# Reshaping a nanobody against serine 3-dehydrogenase

A glutamate projecting from a helix was the most distinctive residue of this site, because the nanobody gathered much of its CDR2 loop around it. The target was serine 3-dehydrogenase from Bacteroidota, and the binder was a single antibody domain (VHH).

Target sequence: MKKAIIVGTTSGIGKGLAELLVEKQYQVGITGRRTERLEALTAQKPDFYISRTFDVTDTKETSDKLDALTAELGGLDLLIICSGTGDENNGLEFAVTISRQ

Starting nanobody: QVQLVESGGGLVQTGGSLRLSCAASGRTDDIDLMGWFRQAPGKEREFVSSITRSGSYTFYANSVKGRFTISRDNAKNTVYLQMNSLKAEDTAVYYCAAAEYWNRNRNSESLYDYWGQGTQVTVSS

The two are predicted to dock like this:
Amino acid sequence: MKKAIIVGTTSGIGKGLAELLVEKQYQVGITGRRTERLEALTAQKPDFYISRTFDVTDTKETSDKLDALTAELGGLDLLIICSGTGDENNGLEFAVTISRQ
Amino acid sequence: QVQLVESGGGLVQTGGSLRLSCAASGRTDDIDLMGWFRQAPGKEREFVSSITRSGSYTFYANSVKGRFTISRDNAKNTVYLQMNSLKAEDTAVYYCAAAEYWNRNRNSESLYDYWGQGTQVTVSS
């Protein structure tokens, strides 16, 4: 079973990608700042999701937390970063970065 | 670096009630699941209950459903276990535990990296 991490899973795009990857039989590490939204995805499909709440804007801890989540998944085939710099209502650009392993 | 301190254990008669507390300190922002395990003499430690970071999801072992209620106060970083209708088989050391993530294995003690020292609960006739 392939393994993915999506950073920023609680955004509309991040959530949509997580759900698509689960549909494609990935195990998905989901992360972001909106704890309740991560909990809802994980509770709905606990066999496919591992969730961690953390803030990717703290770059000192981001690498360590992604490494830990990768270890809990048992590997990583796909990393997707869905990041933005503000509210969805502010018109800021939304970045999606995809990295295969 | 998370420290967990349990309180509220003691001696109580069958049918009685106790409330356990677990105060968390340190890097509590890293914790996504907290819960309780118990160990009776000569037995392995077993899952009792857990609660998610937001408090929106709670989980219970079958042996305690309907009698125990887990809750949390995020302002105090404290988790509570209200134990009602206590039975002799509930006698154990109760441990608070915390995990930085959760998945389907939320009832397994291997998920939890942080543990308290335990508090004794004794239920007598």

Residues are numbered sequentially along each chain, without an antibody numbering scheme. All structures and binding changes here were computed, and none was measured.

That glutamate, the target's E39, took hydrogen bonds from the binder's T52, R53 and S54. Beside its helix ran a target strand, Y49 to T53, which met CDR1 at one end and CDR3 along its length. Each design was made from the best one so far, called the template, and compared with it.

## Y101->N

Predicted binding, given Y101->N, stayed about level. The binder's Y101, in CDR3, had rested against the target's I50, R52 and E72 and hydrogen-bonded to E72. The smaller asparagine still touched I50 and E72 but gave up R52 and the hydrogen bond, which suggested that neither mattered much here. The template was unchanged.

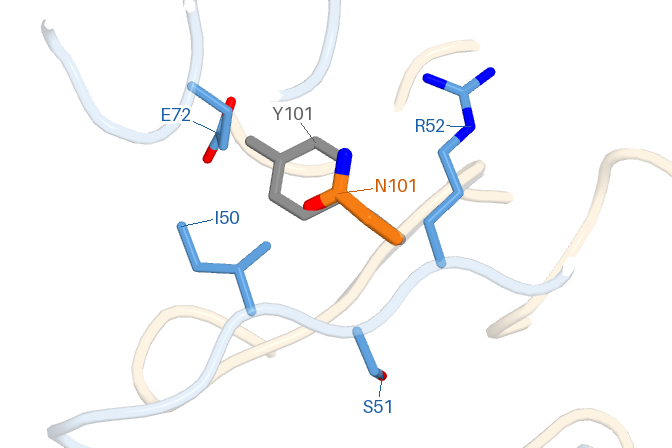
Y101->N near the target's I50, S51, R52 and E72, with the old side chain gray, the new one orange and target residues blue. Only one of the repeated predictions is pictured each time, with dashes for its possible hydrogen bonds; only those that persist from model to model count as bonds in the text.

## N103->D/R104->V

The N103->D/R104->V variant was predicted to bind far worse, and could not be placed reliably on the target. In the template's CDR3, N103 had touched the target's I50, while R104 had a backbone hydrogen bond to P46 and a salt bridge to D47. Removing a positive charge and adding a negative one near an acidic surface may have been costly, though the two mutations could not be judged separately. Both were dropped.

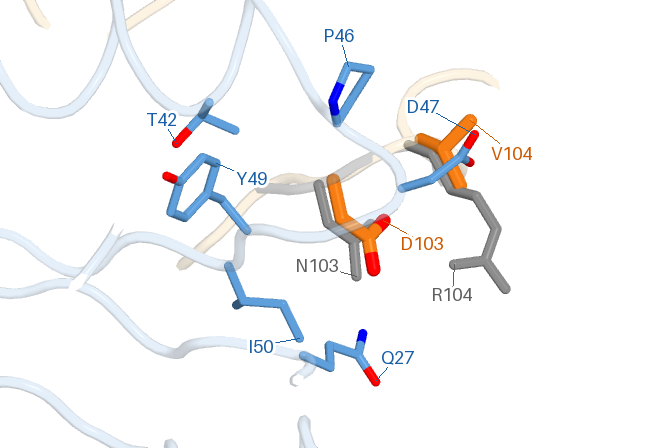
N103->D/R104->V beside the target's P46, D47, Y49 and I50.

## E100->P

The binder was changed by E100->P, with essentially no net effect on modelled binding. Proline replaced this CDR3 residue's salt bridge to the target's R52 with simple contact. The binder's D30 picked up a salt bridge to R52, perhaps compensating, while its D32 and Y101 lost some packing. Glutamate stayed in the template.

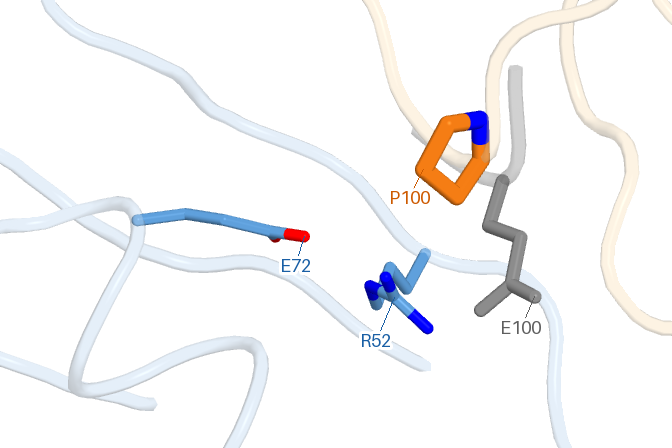
E100->P with the target's R52 and E72.

## Y57->W

Predicted affinity for Y57->W was about the same. The binder's Y57, in CDR2, had lain across the target's E39, A40 and A43, and tryptophan covered the same residues. Alanines leave a flat patch on a helix, which could plausibly seat either ring. The mutation was not kept.

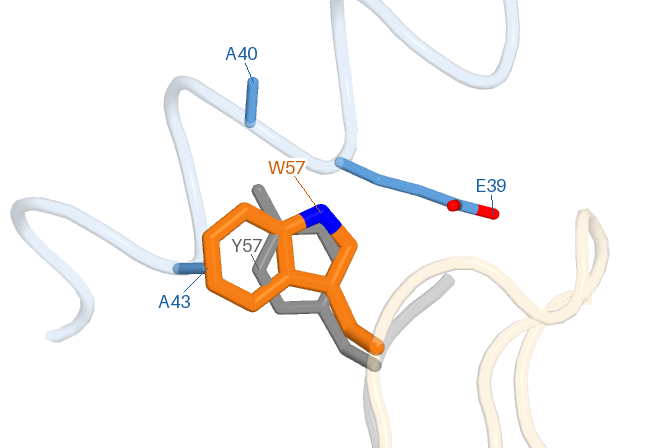
Y57->W over the target's E39, A40 and A43.

## N103->S

With N103->S, computed binding held roughly steady. Serine touched the target's I50 as asparagine had, so a smaller polar side chain seemed acceptable at this point in CDR3. The starting design remained the template.

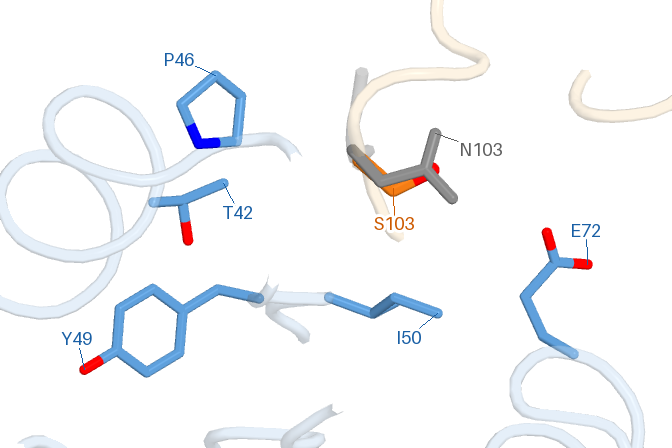
N103->S among the target's T42, P46, Y49, I50 and E72.

## S54->Y/N103->F

The S54->Y/N103->F variant was expected to bind much more weakly, and its position on the target became uncertain. The binder's S54 had touched the target's E36 and hydrogen-bonded to E39 through both backbone and side chain, while N103 had sat against I50. Each small polar residue became a bulky ring, so crowding at either place was a possible cause. Neither mutation was carried forward.

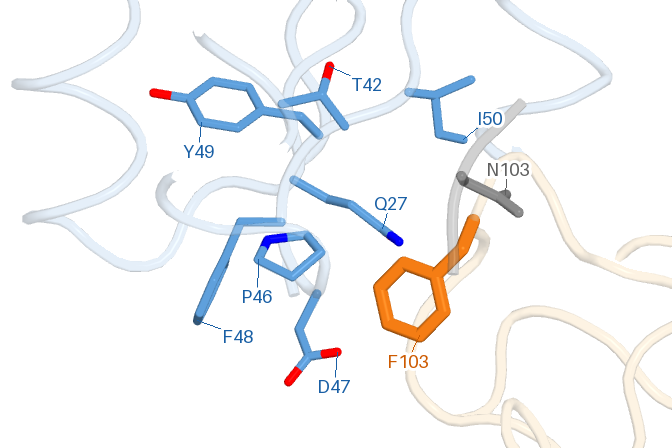
The N103->F mutation near the target's T42, P46, Y49 and I50.

## W102->I

The binder was changed by W102->I, and its predicted binding improved. Tryptophan, in CDR3, had leaned on the target's E39, T42 and A43 while its backbone hydrogen-bonded to that of S51. Isoleucine kept only the backbone bond.

The gains appeared in its neighbours: Y101 hydrogen-bonded to the target's R52, N103 hydrogen-bonded to E72, and R106 reached P46, although R104 lost its salt bridge to D47. Removing the large indole may have let the loop settle differently. This design became the template.

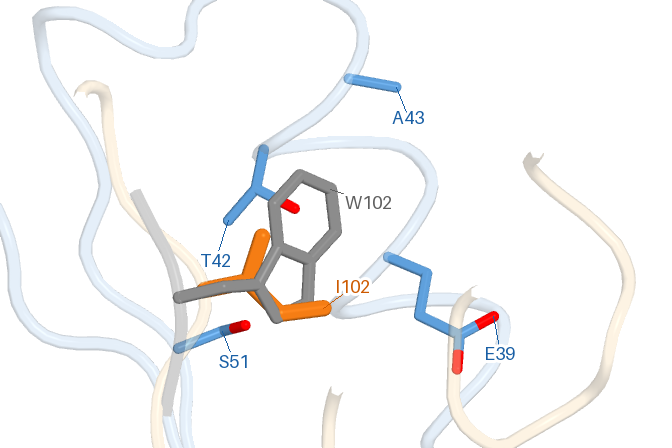
W102->I beside the target's E39, T42, A43 and S51.

## S54->N/R104->H

Predicted affinity for S54->N/R104->H was severely compromised, and no dependable binding arrangement emerged. The binder's S54 had been hydrogen-bonded to the target's E39, and R104 had lain along P46 and D47. Asparagine offers different hydrogen-bond geometry from serine, and histidine is shorter than arginine and mostly uncharged. Either could have been responsible, and the template kept both original residues.

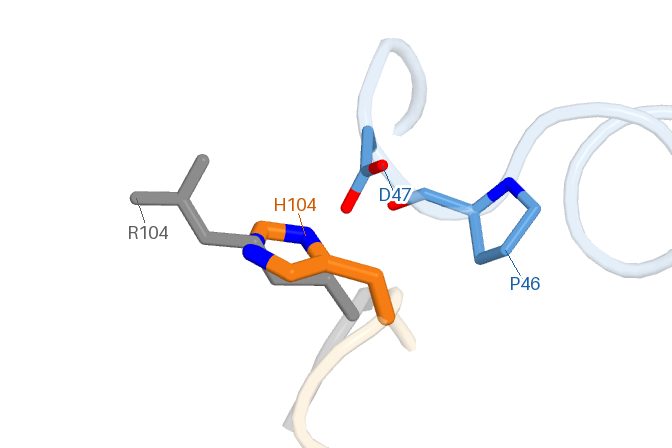
R104->H by the target's P46 and D47, with the variant laid onto the earlier design's pose.

## R104->L

Modelled binding, given R104->L, dropped sharply. Leucine still touched the target's P46 and D47, but the backbone hydrogen bond to P46 disappeared, as did the contact between the binder's R106 and P46. This time the loss belonged to position 104 alone. A long, positive side chain probably suited the acidic surroundings better than a branched hydrocarbon, even without a salt bridge in this template. Arginine was retained.

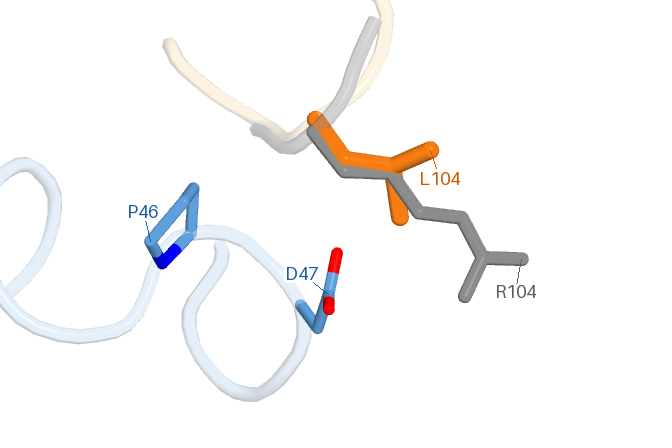
R104->L against the target's P46 and D47.

## D32->E

The D32->E variant was predicted to bind worse. The binder's D32, in CDR1, had touched the target's R52 and hydrogen-bonded to both the backbone and side chain of T53. Glutamate preserved all of this, but its extra carbon brought its negative charge close to the target's E39. That repulsion was the likeliest cost, and a new salt bridge from the binder's D30 to R52 did not offset it. The template kept aspartate.

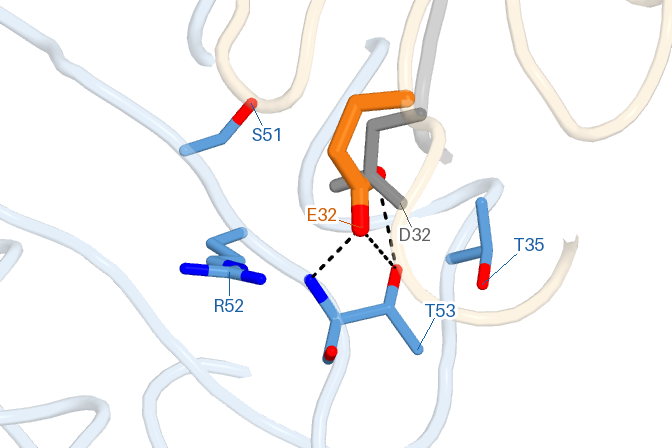
D32->E near the target's T35, S51, R52 and T53.

## Y57->H

The binder was changed by Y57->H, and computed binding was impaired. Histidine reached the target's A40 and A43 but no longer E39, and the binder's S56 switched its hydrogen bond from E36 to E39. Since tryptophan had been tolerated, this helix face appeared to favor a ring large enough to span the patch. Tyrosine stayed.

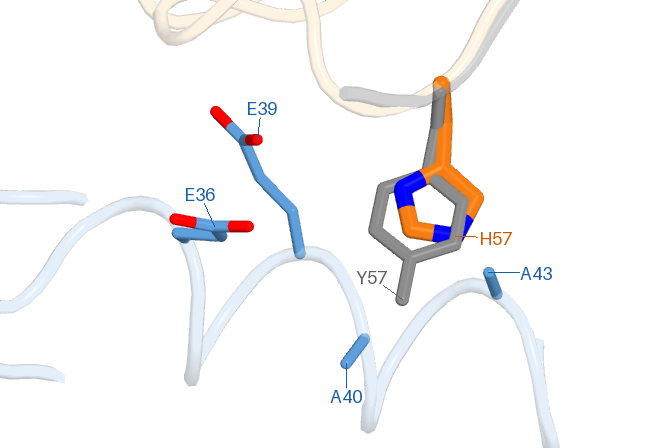
Y57->H over the target's E36, E39, A40 and A43.

## Y101->M/I102->F

Predicted affinity for Y101->M/I102->F was improved. Methionine kept the tyrosine's contacts with the target's I50, R52, A68, L69 and E72, losing the hydrogen bond to R52. Its flexible, nonpolar chain plausibly suited this partly hydrophobic groove between strand and helix.

Phenylalanine restored the contacts with E39, T42 and A43 that isoleucine had lacked, and added a hydrogen bond from its backbone to S51. The binder's R104 regained its salt bridge to D47 but lost its backbone bond to P46. Neither mutation could be credited alone, and both entered the template.

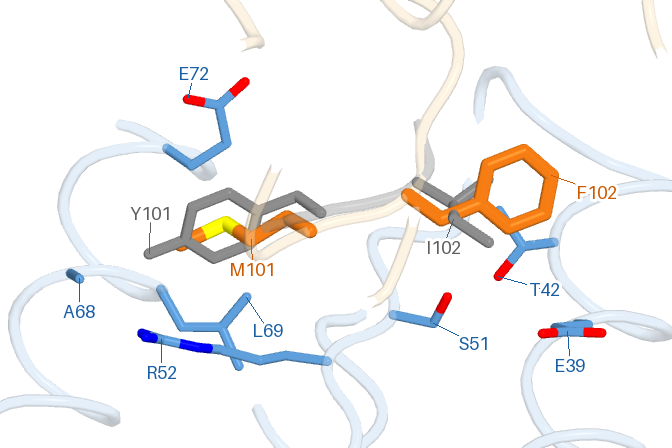
Y101->M/I102->F among the target's E39, T42, S51, R52, A68, L69 and E72.

## F102->V

With F102->V, predicted binding fell steeply, and the nanobody no longer had a well-defined place on the target. Phenylalanine had bridged the target's helix, at E39, T42 and A43, and its strand, at S51. Valine may have been too small to hold that position. Lost helix contact was an incomplete explanation, however, because isoleucine had done well without it when residue 101 was tyrosine. Phenylalanine was retained.

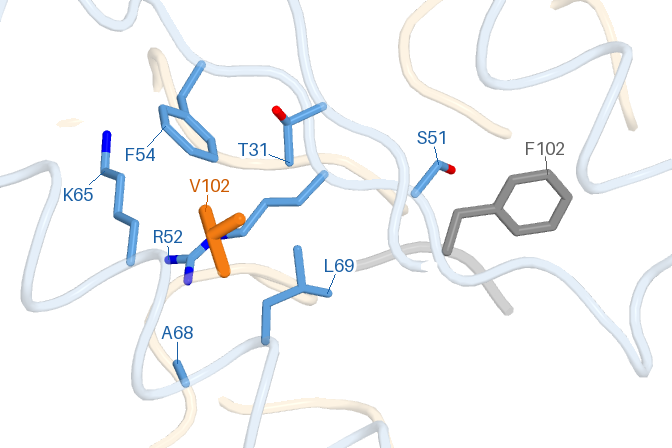
F102->V with the target's S51, R52, K65, A68 and L69, the variant laid onto the earlier design's pose.

## N103->L

The N103->L variant was expected to bind far worse. Leucine kept the asparagine's contact with the target's I50 but could not hydrogen-bond to E72, and the binder's F102 slipped away from A43. A bulkier, nonpolar side chain may have fitted poorly in a confined spot, which would agree with the earlier tolerance of serine. The template was unchanged.

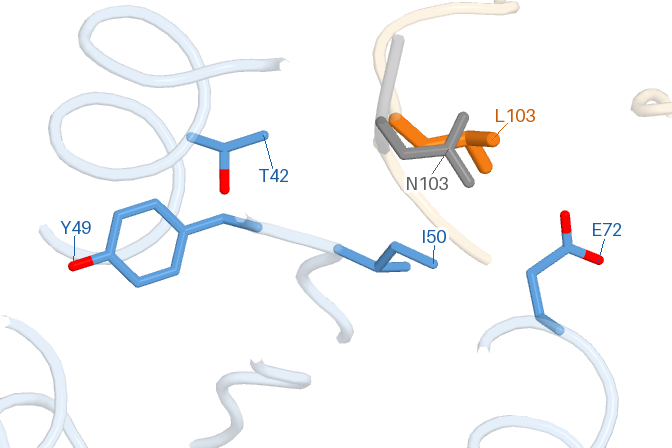
N103->L among the target's T42, Y49, I50 and E72.

## E100->Y

The binder was changed by E100->Y, which left predicted binding about where it was. Tyrosine stayed against the target's R52 but could not form the salt bridge. Together with the proline result, this suggested that the charge pair was dispensable. The mutation was not adopted.

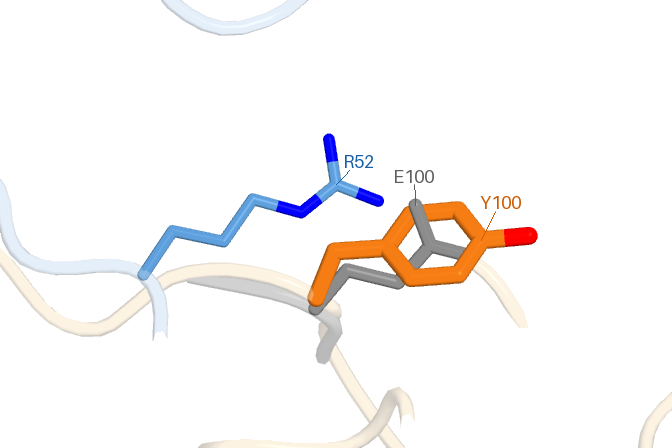
E100->Y beside the target's R52.

## N103->G

Modelled affinity for N103->G was improved. Glycine gave up the contact with the target's I50 and the hydrogen bond to E72, and only grazed T42, P46 and Y49. The lost hydrogen bond was therefore unlikely to be the whole reason leucine had fared badly.

The binder's R104 now touched and hydrogen-bonded to the target's Q27, though it also came near the like-charged K3 and stopped resting on P46. The binder's F102 lost A43, and D32 lost R52. Glycine's small size and backbone freedom probably allowed CDR3 to reseat its arginine. This design became the template.

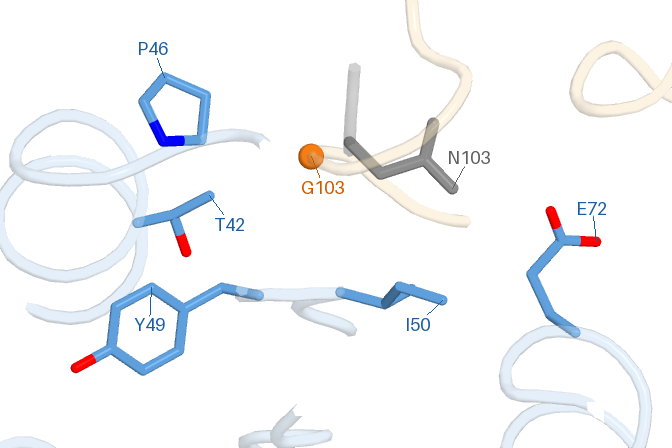
N103->G near the target's T42, P46, Y49, I50 and E72.

## The final design

The best design overall carried Y101->M/W102->F/N103->G relative to the start, with position 102 having passed through isoleucine. It was predicted to bind far better than the starting nanobody, and its modelled interface was confident.

Final nanobody: QVQLVESGGGLVQTGGSLRLSCAASGRTDDIDLMGWFRQAPGKEREFVSSITRSGSYTFYANSVKGRFTISRDNAKNTVYLQMNSLKAEDTAVYYCAAAEMFGRNRNSESLYDYWGQGTQVTVSS

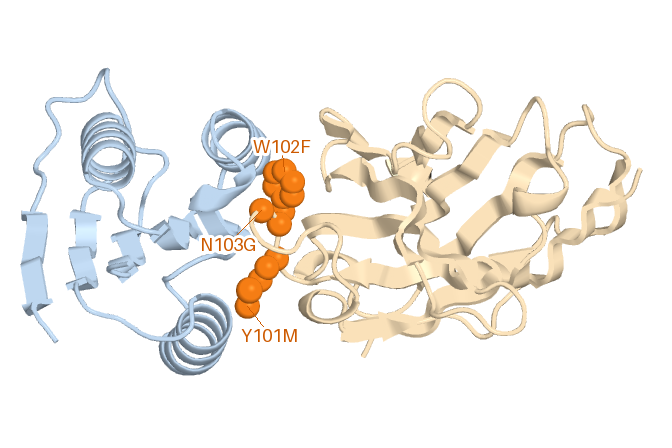
The whole final complex, with the target pale blue, the binder pale orange and the side chains that differ from the start as orange spheres.

## What this target wanted from a binder

The predictions favored a CDR3 fitted closely to the target's strand. Methionine at binder position 101 lay in the groove formed by I50, R52, A68, L69 and E72, and phenylalanine at 102 touched E39 and T42 while its backbone bonded to S51. Position 103 did best as glycine and tolerated small polar residues. Position 104 favored arginine, which finally reached Q27, D47, I50 and L73 and hydrogen-bonded to the target's backbone. Just beyond it, the binder's N105 bonded to E72 and R106 paired with D47.

Outside CDR3, the predictions favored a short acid at 32 to engage the target's T53, and a large aromatic ring at 57 over E39, A40 and A43. The binder's T52, R53 and S54 still held E39 in the final model, although S54 was only ever changed alongside another residue and the other two went untested. Position 100 was permissive, accepting glutamate, proline or tyrosine.

The changes to avoid, by these predictions, were added bulk at 103, loss of the arginine at 104, valine at 102, histidine at 57, and a longer acid at 32 that approached the target's E39.